Side-chain swaps in an antibody Fv against an AlpA family regulator

The target was an AlpA family transcriptional regulator from Gammaproteobacteria: MQLIKLPEVLKMVPVGKTTWYGLINSKQAPAPIQLGARSVAWDKADIEAWILKRKAANDSDLEASKN

The starting Fv, with heavy and light chains each numbered sequentially, was: VH: QVQLPESGPRLVKPSETLSLTCSVSGESITSQLYFYTWIRQHPGKGLEWIGNINKLGTANYSPSLKTRLTISIDTSKNQFYLRLNSATAADTAVYYCARFPPTNDVDEDDDEEPVVWGQGTTVTVSS VL: DIVMTQSPLSLPVTPGEPASISCRSSQSLVDSDGDNRLDWYLQKPGQSPQLLIYLASERDSGVPDRFSGSGSGTYFTLKISRVEAEDVGVYYCMQSYSPTATFGQGTKVEIK

Structure prediction before any mutation:
């Protein structure tokens, strides 16, 4: 398991910090793991799985619209 | 500017619940993933970390207080709360709320957010 | 629980002279990124605490450069190169390595 911090998350998912935390607020993105009293991180695999899930949803919507 | 005034009863009877509110002004409590924190200071003594909560409701509690302690957050009111059950005279202290930004969560150019403290409120637990 | 132990607990100083405060932790504060999760705070008389140093050695914005932090692992030092009258108060180290932070006992700095 590899933990990554926000700068690396935002390189993988190129949105702003406010947008990312908004997605987390609405449960549309993976919640962080708390490491310390002033630090959080994400499981890299959870970020990758989330990206693939969104890609699959977009591909499904595109295929439906072609019909 | 961001301010964190504490409020609540200044006198609590033994065995009752000590309840405090921290009101966050000047910024939304949900703007970032801050650590909203309670810290207390007994008369003539040092600082004691009590616990924290983030905007998602994830809380951490000092092990010495955990069995009596609840910290909660209401993002719609821009407030977070301390409840300490079964109060005793040993809970007499000045109570501070504070907002800690995450460290190293952005590049160097964006990581100069301040730590903000409330002014403190004195709570006395006495019969 | 991570225990933080400060020394000395009382530090009378002469203005213009250096001061040094140490802080020991019961376990290493080095996180997976190699950062030392240790802060220093000052509480001036009658005031709320204020951050001086974070990540063991980084000065907070607006903190004078006469304050410096050093150390790694389990042993940390705060130094004031030339103490001024406004530097009196109680200094605390705090670990943030654990999800449950802890403070040291405090070091009272006062003019003798």
């Amino acid at each position: 398991m590899q933990l990554i911090k926000l700068p690396e998350v935002l390189k993988m998912v190129p949105v702003g910090k406010t947008t990312w935390y908004g997605l987390i607020n609405s449960k549309q993105a993976p919640a962080p793991i708390q490491l310390g009293a002033r630090s959080v991180a994400w499981d890299k695999a959870d970020i990758e799985a989330w990206i693939l899930k969104r890609k699959a949803a977009n591909d499904s919507d595109l295929e439906a619209s072609k019909n | 500017q961001v301010q964190l005034p504490e409020s609540g009863p200044r006198l609590v009877k033994p065995s009752e619940t000590l309840s405090l509110t921290c009101s966050v002004s000047g910024e939304s409590i949900t703007s970032q993933l801050y650590f909203y924190t309670w810290i207390r200071q007994h008369p003539g003594k040092g600082l004691e970390w009590i616990g924290n909560i983030n905007k998602l409701g994830t809380a951490n509690y000092s092990p010495s207080l955990k069995t009596r302690l609840t910290i909660s957050i209401d993002t719609s009111k821009n407030q977070f709360y301390l409840r300490l059950n079964s109060a005793t005279a040993a809970d007499t202290a000045v109570y501070y709320c504070a907002r800690f930004p995450p460290t190293n969560d952005v590049d160097e150019d964006d990581d100069e957010e301040p730590v903000v403290w409330g002014q403190g409120t004195t709570v006395t637990v006495s019969s | 629980d991570i225990v933080m132990t400060q020394s000395p607990l009382s530090l009378p100083v002469t203005p213009g002279e250096p001061a040094s405060i140490s802080c020991r932790s019961s376990q290493s504060l080095v996180d997976s990124d190699g950062d030392n999760r240790l802060d220093w705070y000052l509480q001036k008389p009658g005031q709320s605490p204020q951050l001086l140093i974070y990540l063991a050695s980084e000065r907070d914005s607006g903190v004078p450069d006469r304050f410096s932090g050093s150390g790694s692992g389990t042993y940390f030092t705060l130094k004031i190169s030339r103490v001024e009258a406004e530097d009196v108060g109680v200094y605390y180290c705090m670990q943030s390595y654990s999800p449950t932070a802890t403070f040291g006992q405090g070091t009272k700095v006062e003019i003798k």

All structures, and all judgments of whether binding rose, fell or held, were computed rather than measured.

Mutant 1. With heavy D105->M and light R37->V in place, the target was predicted to be engaged less well than by the reference, the best design so far (here the starting one). In CDR-H3, heavy D105 had rested against target L6, whereas methionine lay against target K17. Light V37 removed a positive charge near target K5 but made no lasting contact. That relief should have helped, so losing an acid near a basic surface may have been the greater cost.

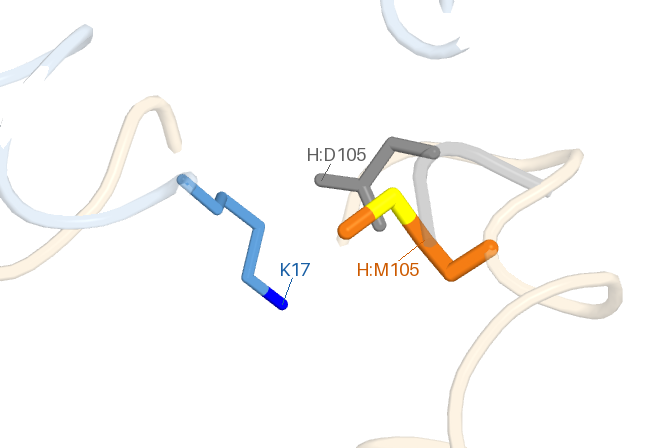
Heavy D105->M near target K17, with the old binder laid onto the new pose; the old side chain is gray, the new one orange and the target blue. Each close-up shows one of several predicted models, with close polar atoms joined by dashes; the discussion ignores those that don't recur across predictions.

Mutant 2. The modelled interaction was essentially unaffected by heavy Q32->Y and light D33->Y. Heavy Y32 gave up a hydrogen bond to target K17 but lay against both K17 and Y21. Light Y33 exchanged a salt bridge with target K5 for hydrogen bonds to the backbone of target L3 and I4. Light D35 took over the bridge, while heavy E113 lost its own to target K17. Gains and losses apparently cancelled.

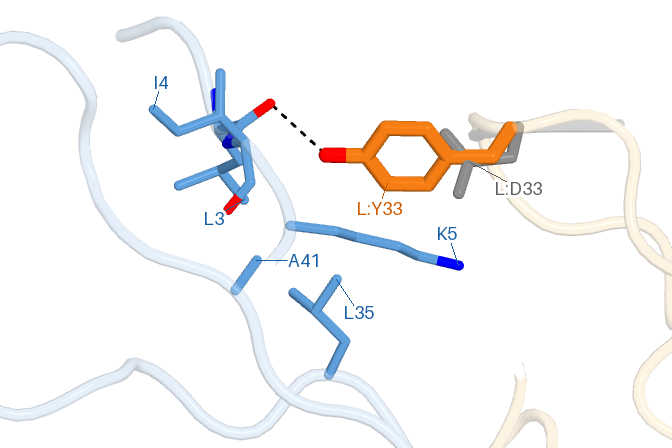
Light D33->Y with target L3, I4, K5, L35 and A41.

Mutant 3. Heavy F35->Y and light S98->D were examined, and the prediction was sharply reduced binding. Heavy F35, in CDR-H1, had nestled against target Q34 and the stretch from A37 to V40, while light S98 had bonded backbone to backbone with target A37. The mutant could not be placed reliably on the target. A buried hydroxyl or a new charge might have disturbed this close fit.

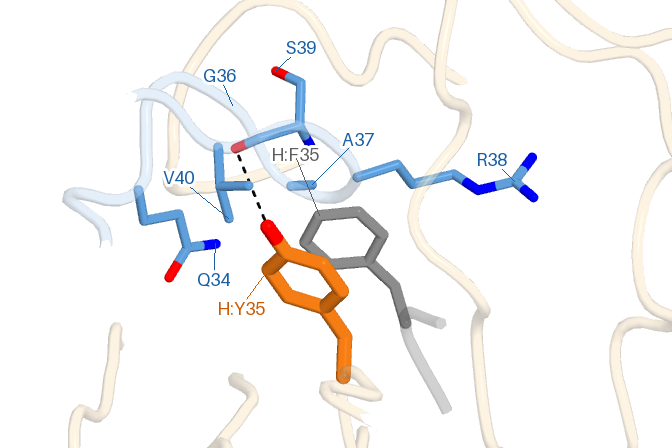
Heavy F35->Y with target Q34 and G36 to V40.

Mutant 4. Carrying heavy F35->V and light Y97->D, the Fv was expected to hold the target less well than the reference did. Valine only grazed target Q34 and A37, and light position 97 stayed marginal with either residue. Despite new contacts from light R37 and P99, the heavy chain lost contacts with target K17 and V40. Valine was probably too small to replace the ring.

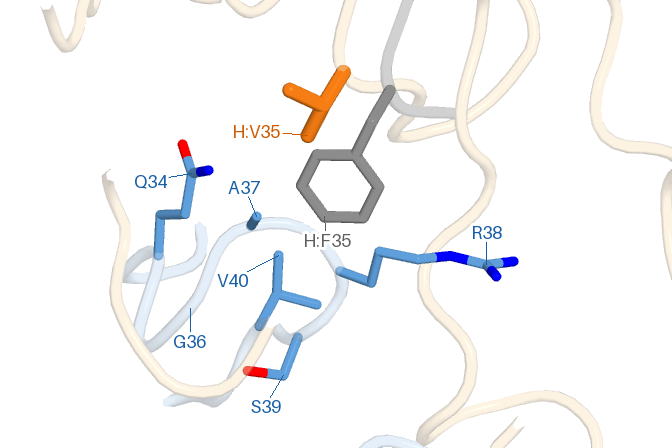
Heavy F35->V with target Q34 and G36 to V40.

Mutant 5. The computed interaction suffered badly with light S98->G and light A101->N. Both CDR-L3 residues had sat by target A37, the first bonded through its backbone and the second just brushing it. No dependable binding arrangement emerged. Glycine may have loosened the loop, or asparagine crowded it.

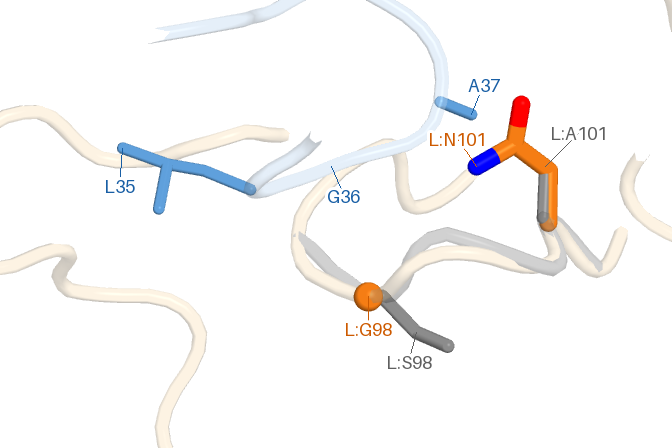
Light S98->G and A101->N with target L35, G36 and A37, the mutant laid onto the earlier design's pose.

Mutant 6. For heavy F35->L, heavy V115->I, light D31->F and light S96->T, the predicted call was much weaker binding. The swaps removed the central ring and the light D31 salt bridge to target K5. They also altered two neighbors of target R38, one of which, light S96, had bonded to the backbone of target A37. The complex was too uncertain to single out a cause.

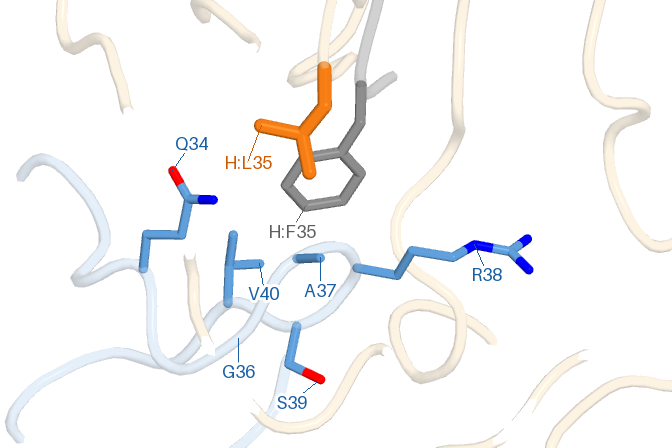
Heavy F35->L with target Q34 and G36 to V40.

Mutant 7. With heavy L33->F and heavy F100->M, predicted engagement was better than the reference's. Heavy F33 met the same target residues as leucine had, Y21, P32 and V40, and plausibly filled that hydrophobic patch more fully. Heavy M100 still lay against target R38. Heavy Q32 and N52 gained hydrogen bonds to target T18 and the A37 backbone, respectively, while heavy K55 left target N25. This mutant became the reference.

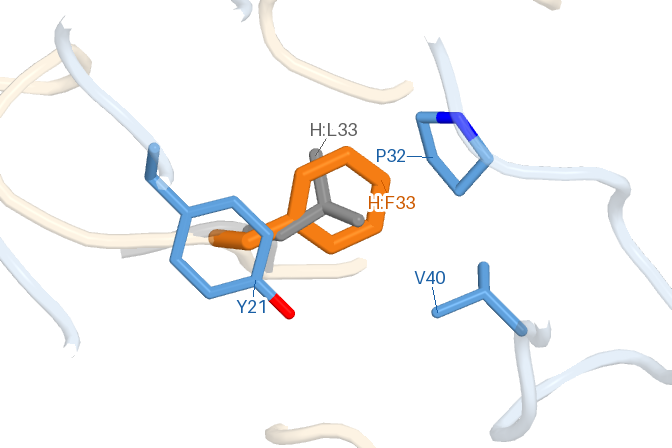
Heavy L33->F with target Y21, P32 and V40.

Mutant 8. The modelled interaction benefited from heavy Q32->L, heavy N104->S, light S96->A and light Y97->F. Heavy L32 replaced the hydrogen bond to target T18 with nonpolar contact along K17 and T18. Heavy S104 no longer reached target K5 but kept its bond to the V40 backbone. Light A96 preserved serine's contacts, light F97 remained peripheral, and heavy D105 settled against target Y21. Shedding polar groups while keeping backbone bonds may have eased burial. All four swaps were carried forward.

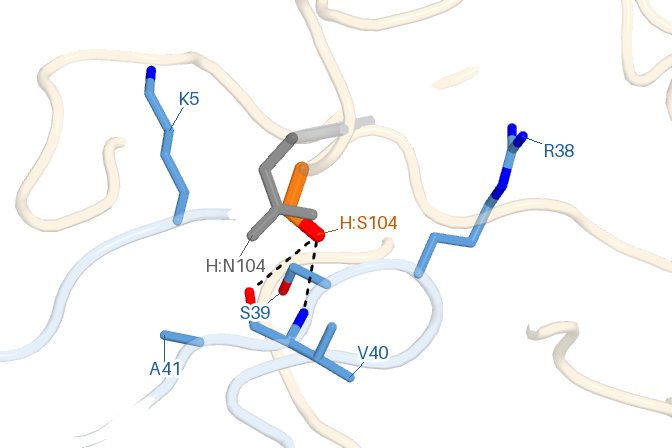
Heavy N104->S with target K5 and R38 to A41.

Mutant 9. Heavy P102->S and light A101->G drew a prediction of reduced binding. Both positions touched the target only lightly before and after. Close contact with target R38 was lost by light A96 and gained by heavy T103. These shifts explained little, though both swaps could have made their loops more flexible and costlier to order.

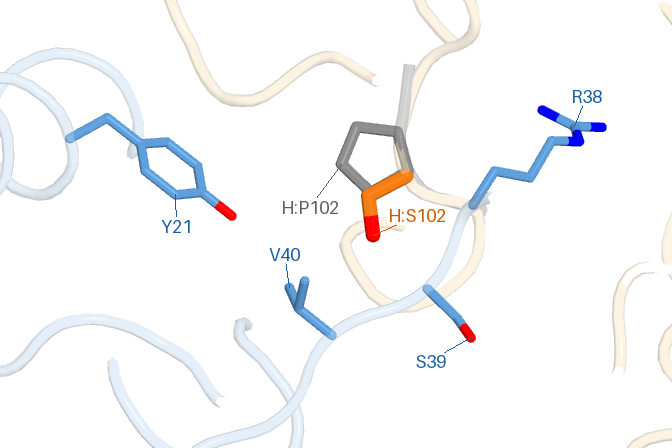
Heavy P102->S with target Y21, R38, S39 and V40.

Mutant 10. With heavy F35->E, N60->E, T103->E and V115->Y, the target was predicted to be engaged far less well than by the reference. Acids replaced the central ring, a hydrogen-bond partner of target Q34 and a threonine bonded to the target R38 backbone, while tyrosine enlarged a minor neighbor of R38. No credible docking resulted. Even against a basic target, charges at snug sites were probably expensive to bury.

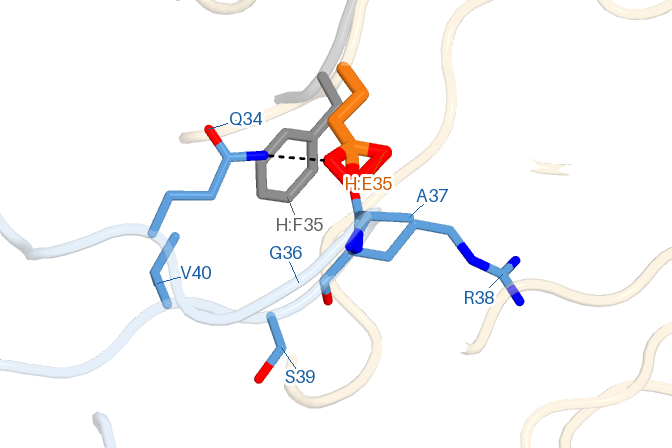
Heavy F35->E with target Q34 and G36 to V40.

Mutant 11. The computed interaction improved with heavy P101->A and light R37->Q. Heavy A101 kept proline's backbone hydrogen bond to target R38. Light R37 had leaned on target S39, whereas neutral glutamine only skimmed K5, R38 and S39. Heavy S104 lost its hold on target S39 and V40, but heavy T103 closed on target R38, and target K17 gained a bond to the heavy D105 backbone and a salt bridge to heavy D110. A resettled CDR-H3 and less repulsion may both have contributed, although removing this arginine had not sufficed in mutant 1. The pair joined the reference.

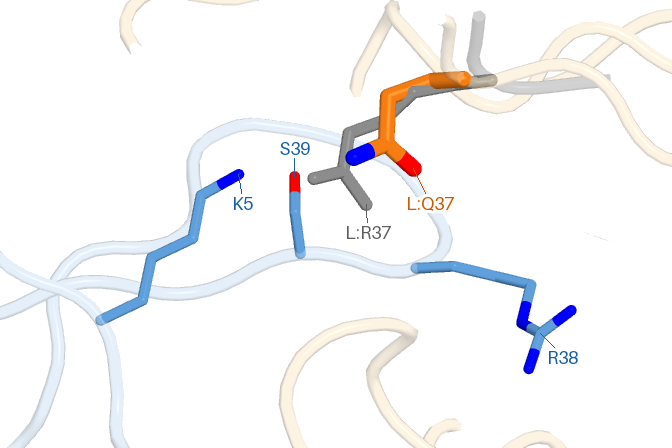
Light R37->Q with target K5, R38 and S39.

Mutant 12. The predicted call for heavy P114->A with light D33->Y, Q37->E and Y54->E was little change in binding. Light E37 and the framework residue light E54 turned faint contacts into salt bridges with target K5 and R38, respectively. Light Y33 lost its bridge to target K5 but lay along I4, K5 and E8, hydrogen bonding to E8. Heavy position 114 stayed marginal. The new ion pairs may barely have repaid the water they displaced. The reference stood.

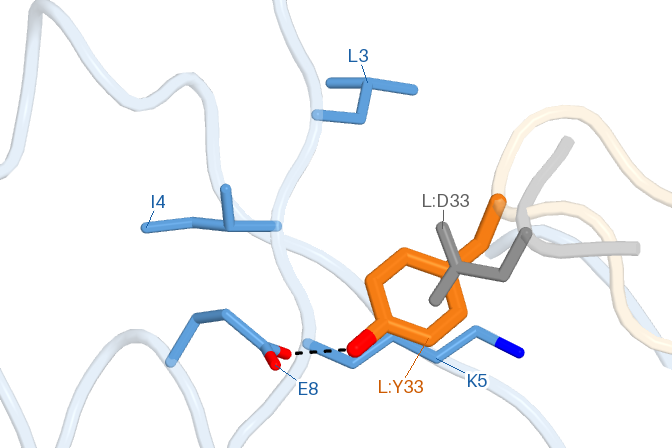
Light D33->Y with target L3, I4, K5 and E8.

Mutant 13. With heavy N54->D and V106->I, modelled engagement roughly matched the reference's. In CDR-H2, aspartate turned a glancing contact with target Q34 into a hydrogen bond, while isoleucine, like valine, hardly reached target R38. Target Q34 already had a partner in heavy N60, and a second perhaps added little. Neither swap was kept.

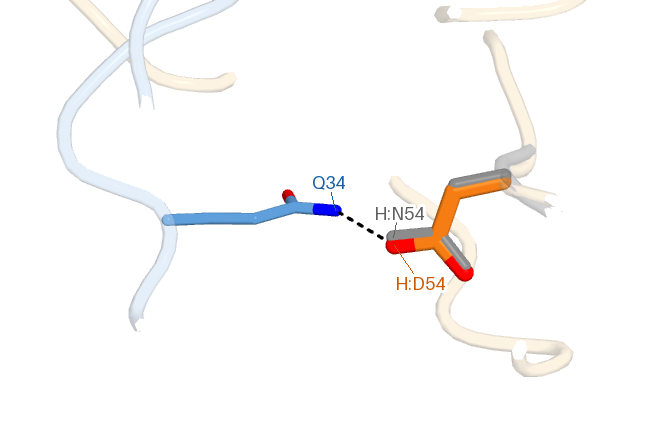
Heavy N54->D with target Q34.

Mutant 14. The predicted interaction suffered with heavy L32->V and light P99->I. Valine kept contact with target K17 but traded T18 for Y21. Isoleucine pressed against target Q34 and G36, which proline had only brushed. The contacts did not explain the decline, though losing proline's restraint on CDR-L3 might have.

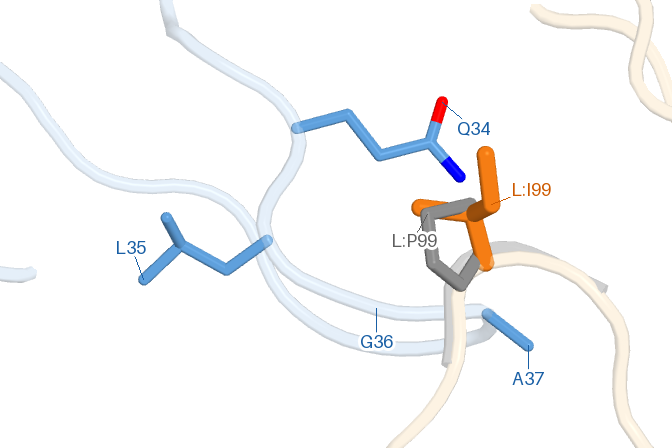
Light P99->I with target Q34, L35, G36 and A37.

Mutant 15. Heavy L32->G and K55->F were predicted to leave binding about level. Glycine gave up the contacts with target K17 and T18, although heavy D105 moved against K17. Heavy F55 rested on target N25, replacing lysine's hydrogen bond to the target Y21 backbone. Either both positions were tolerant or the changes offset each other, and the reference was retained.

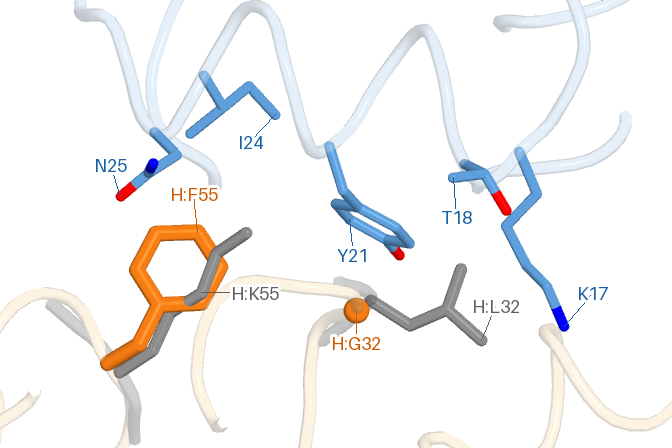
Heavy K55->F and L32->G with target K17, T18, Y21, I24 and N25.

Mutant 16. With heavy N52->L and light S98->F, the target was computed to be held about as well as by the reference. Leucine made firmer contact with target A37 than asparagine had, to no evident benefit. Light F98 kept the backbone bond to target A37, suggesting that this bond did not need serine. The swaps were not adopted.

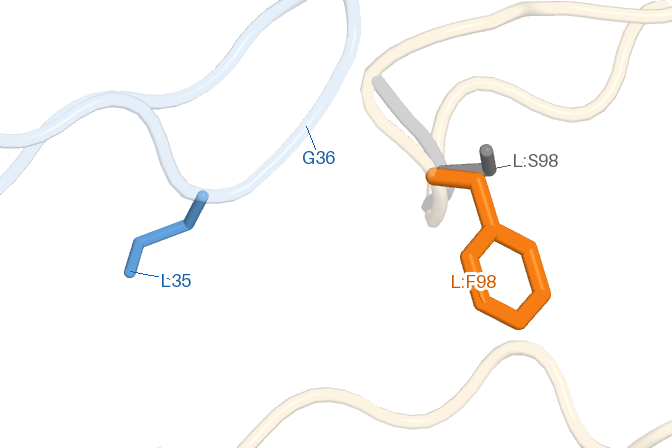
Light S98->F with target L35 and G36.

The best design was mutant 11, predicted to bind far better than the starting Fv. It carried heavy Q32->L, L33->F, F100->M, P101->A and N104->S, and light R37->Q, S96->A and Y97->F.

Its sequence was: VH: QVQLPESGPRLVKPSETLSLTCSVSGESITSLFYFYTWIRQHPGKGLEWIGNINKLGTANYSPSLKTRLTISIDTSKNQFYLRLNSATAADTAVYYCARMAPTSDVDEDDDEEPVVWGQGTTVTVSS VL: DIVMTQSPLSLPVTPGEPASISCRSSQSLVDSDGDNQLDWYLQKPGQSPQLLIYLASERDSGVPDRFSGSGSGTYFTLKISRVEAEDVGVYYCMQAFSPTATFGQGTKVEIK

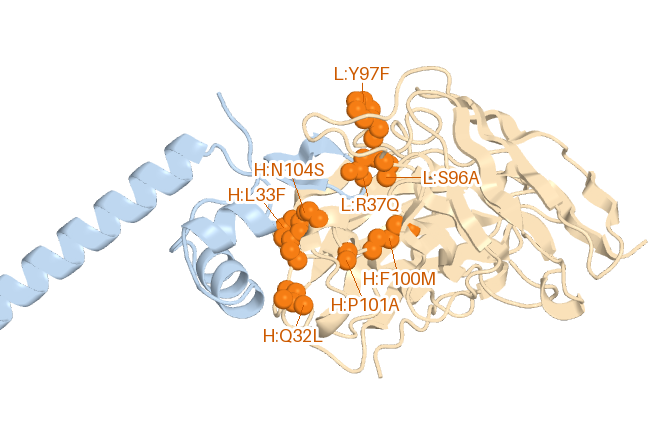
The whole final complex, with the target pale blue, the binder pale orange and the side chains that differ from the start as orange spheres.

The predictions favored a close grip on the target's A37–R38 loop and its flanking strands. Phenylalanine at heavy 35 covered this region, and every mutant replacing it fared worse, though each carried other swaps. Beside it, a large hydrophobic residue at heavy 33 suited target Y21, P32 and V40. The backbones of light 96 and 98 held target A37, and those of heavy 101 and 103 held R38. The favored side chains were small at light 96 and heavy 101, with threonine at heavy 103 and methionine at heavy 100.

Around this core, the predictions favored acids facing the target's basic residues: light D31, D33 and D35 at K5, light D39 at R38, and heavy D110 and E112 at K17. Neutral glutamine served at light 37, and further salt bridges brought no net gain. Worth avoiding, with the caution that no swap was tested alone, were replacement of heavy F35, new charges within the core, glycine in CDR-L3, and loss of the prolines at heavy 102 and light 99.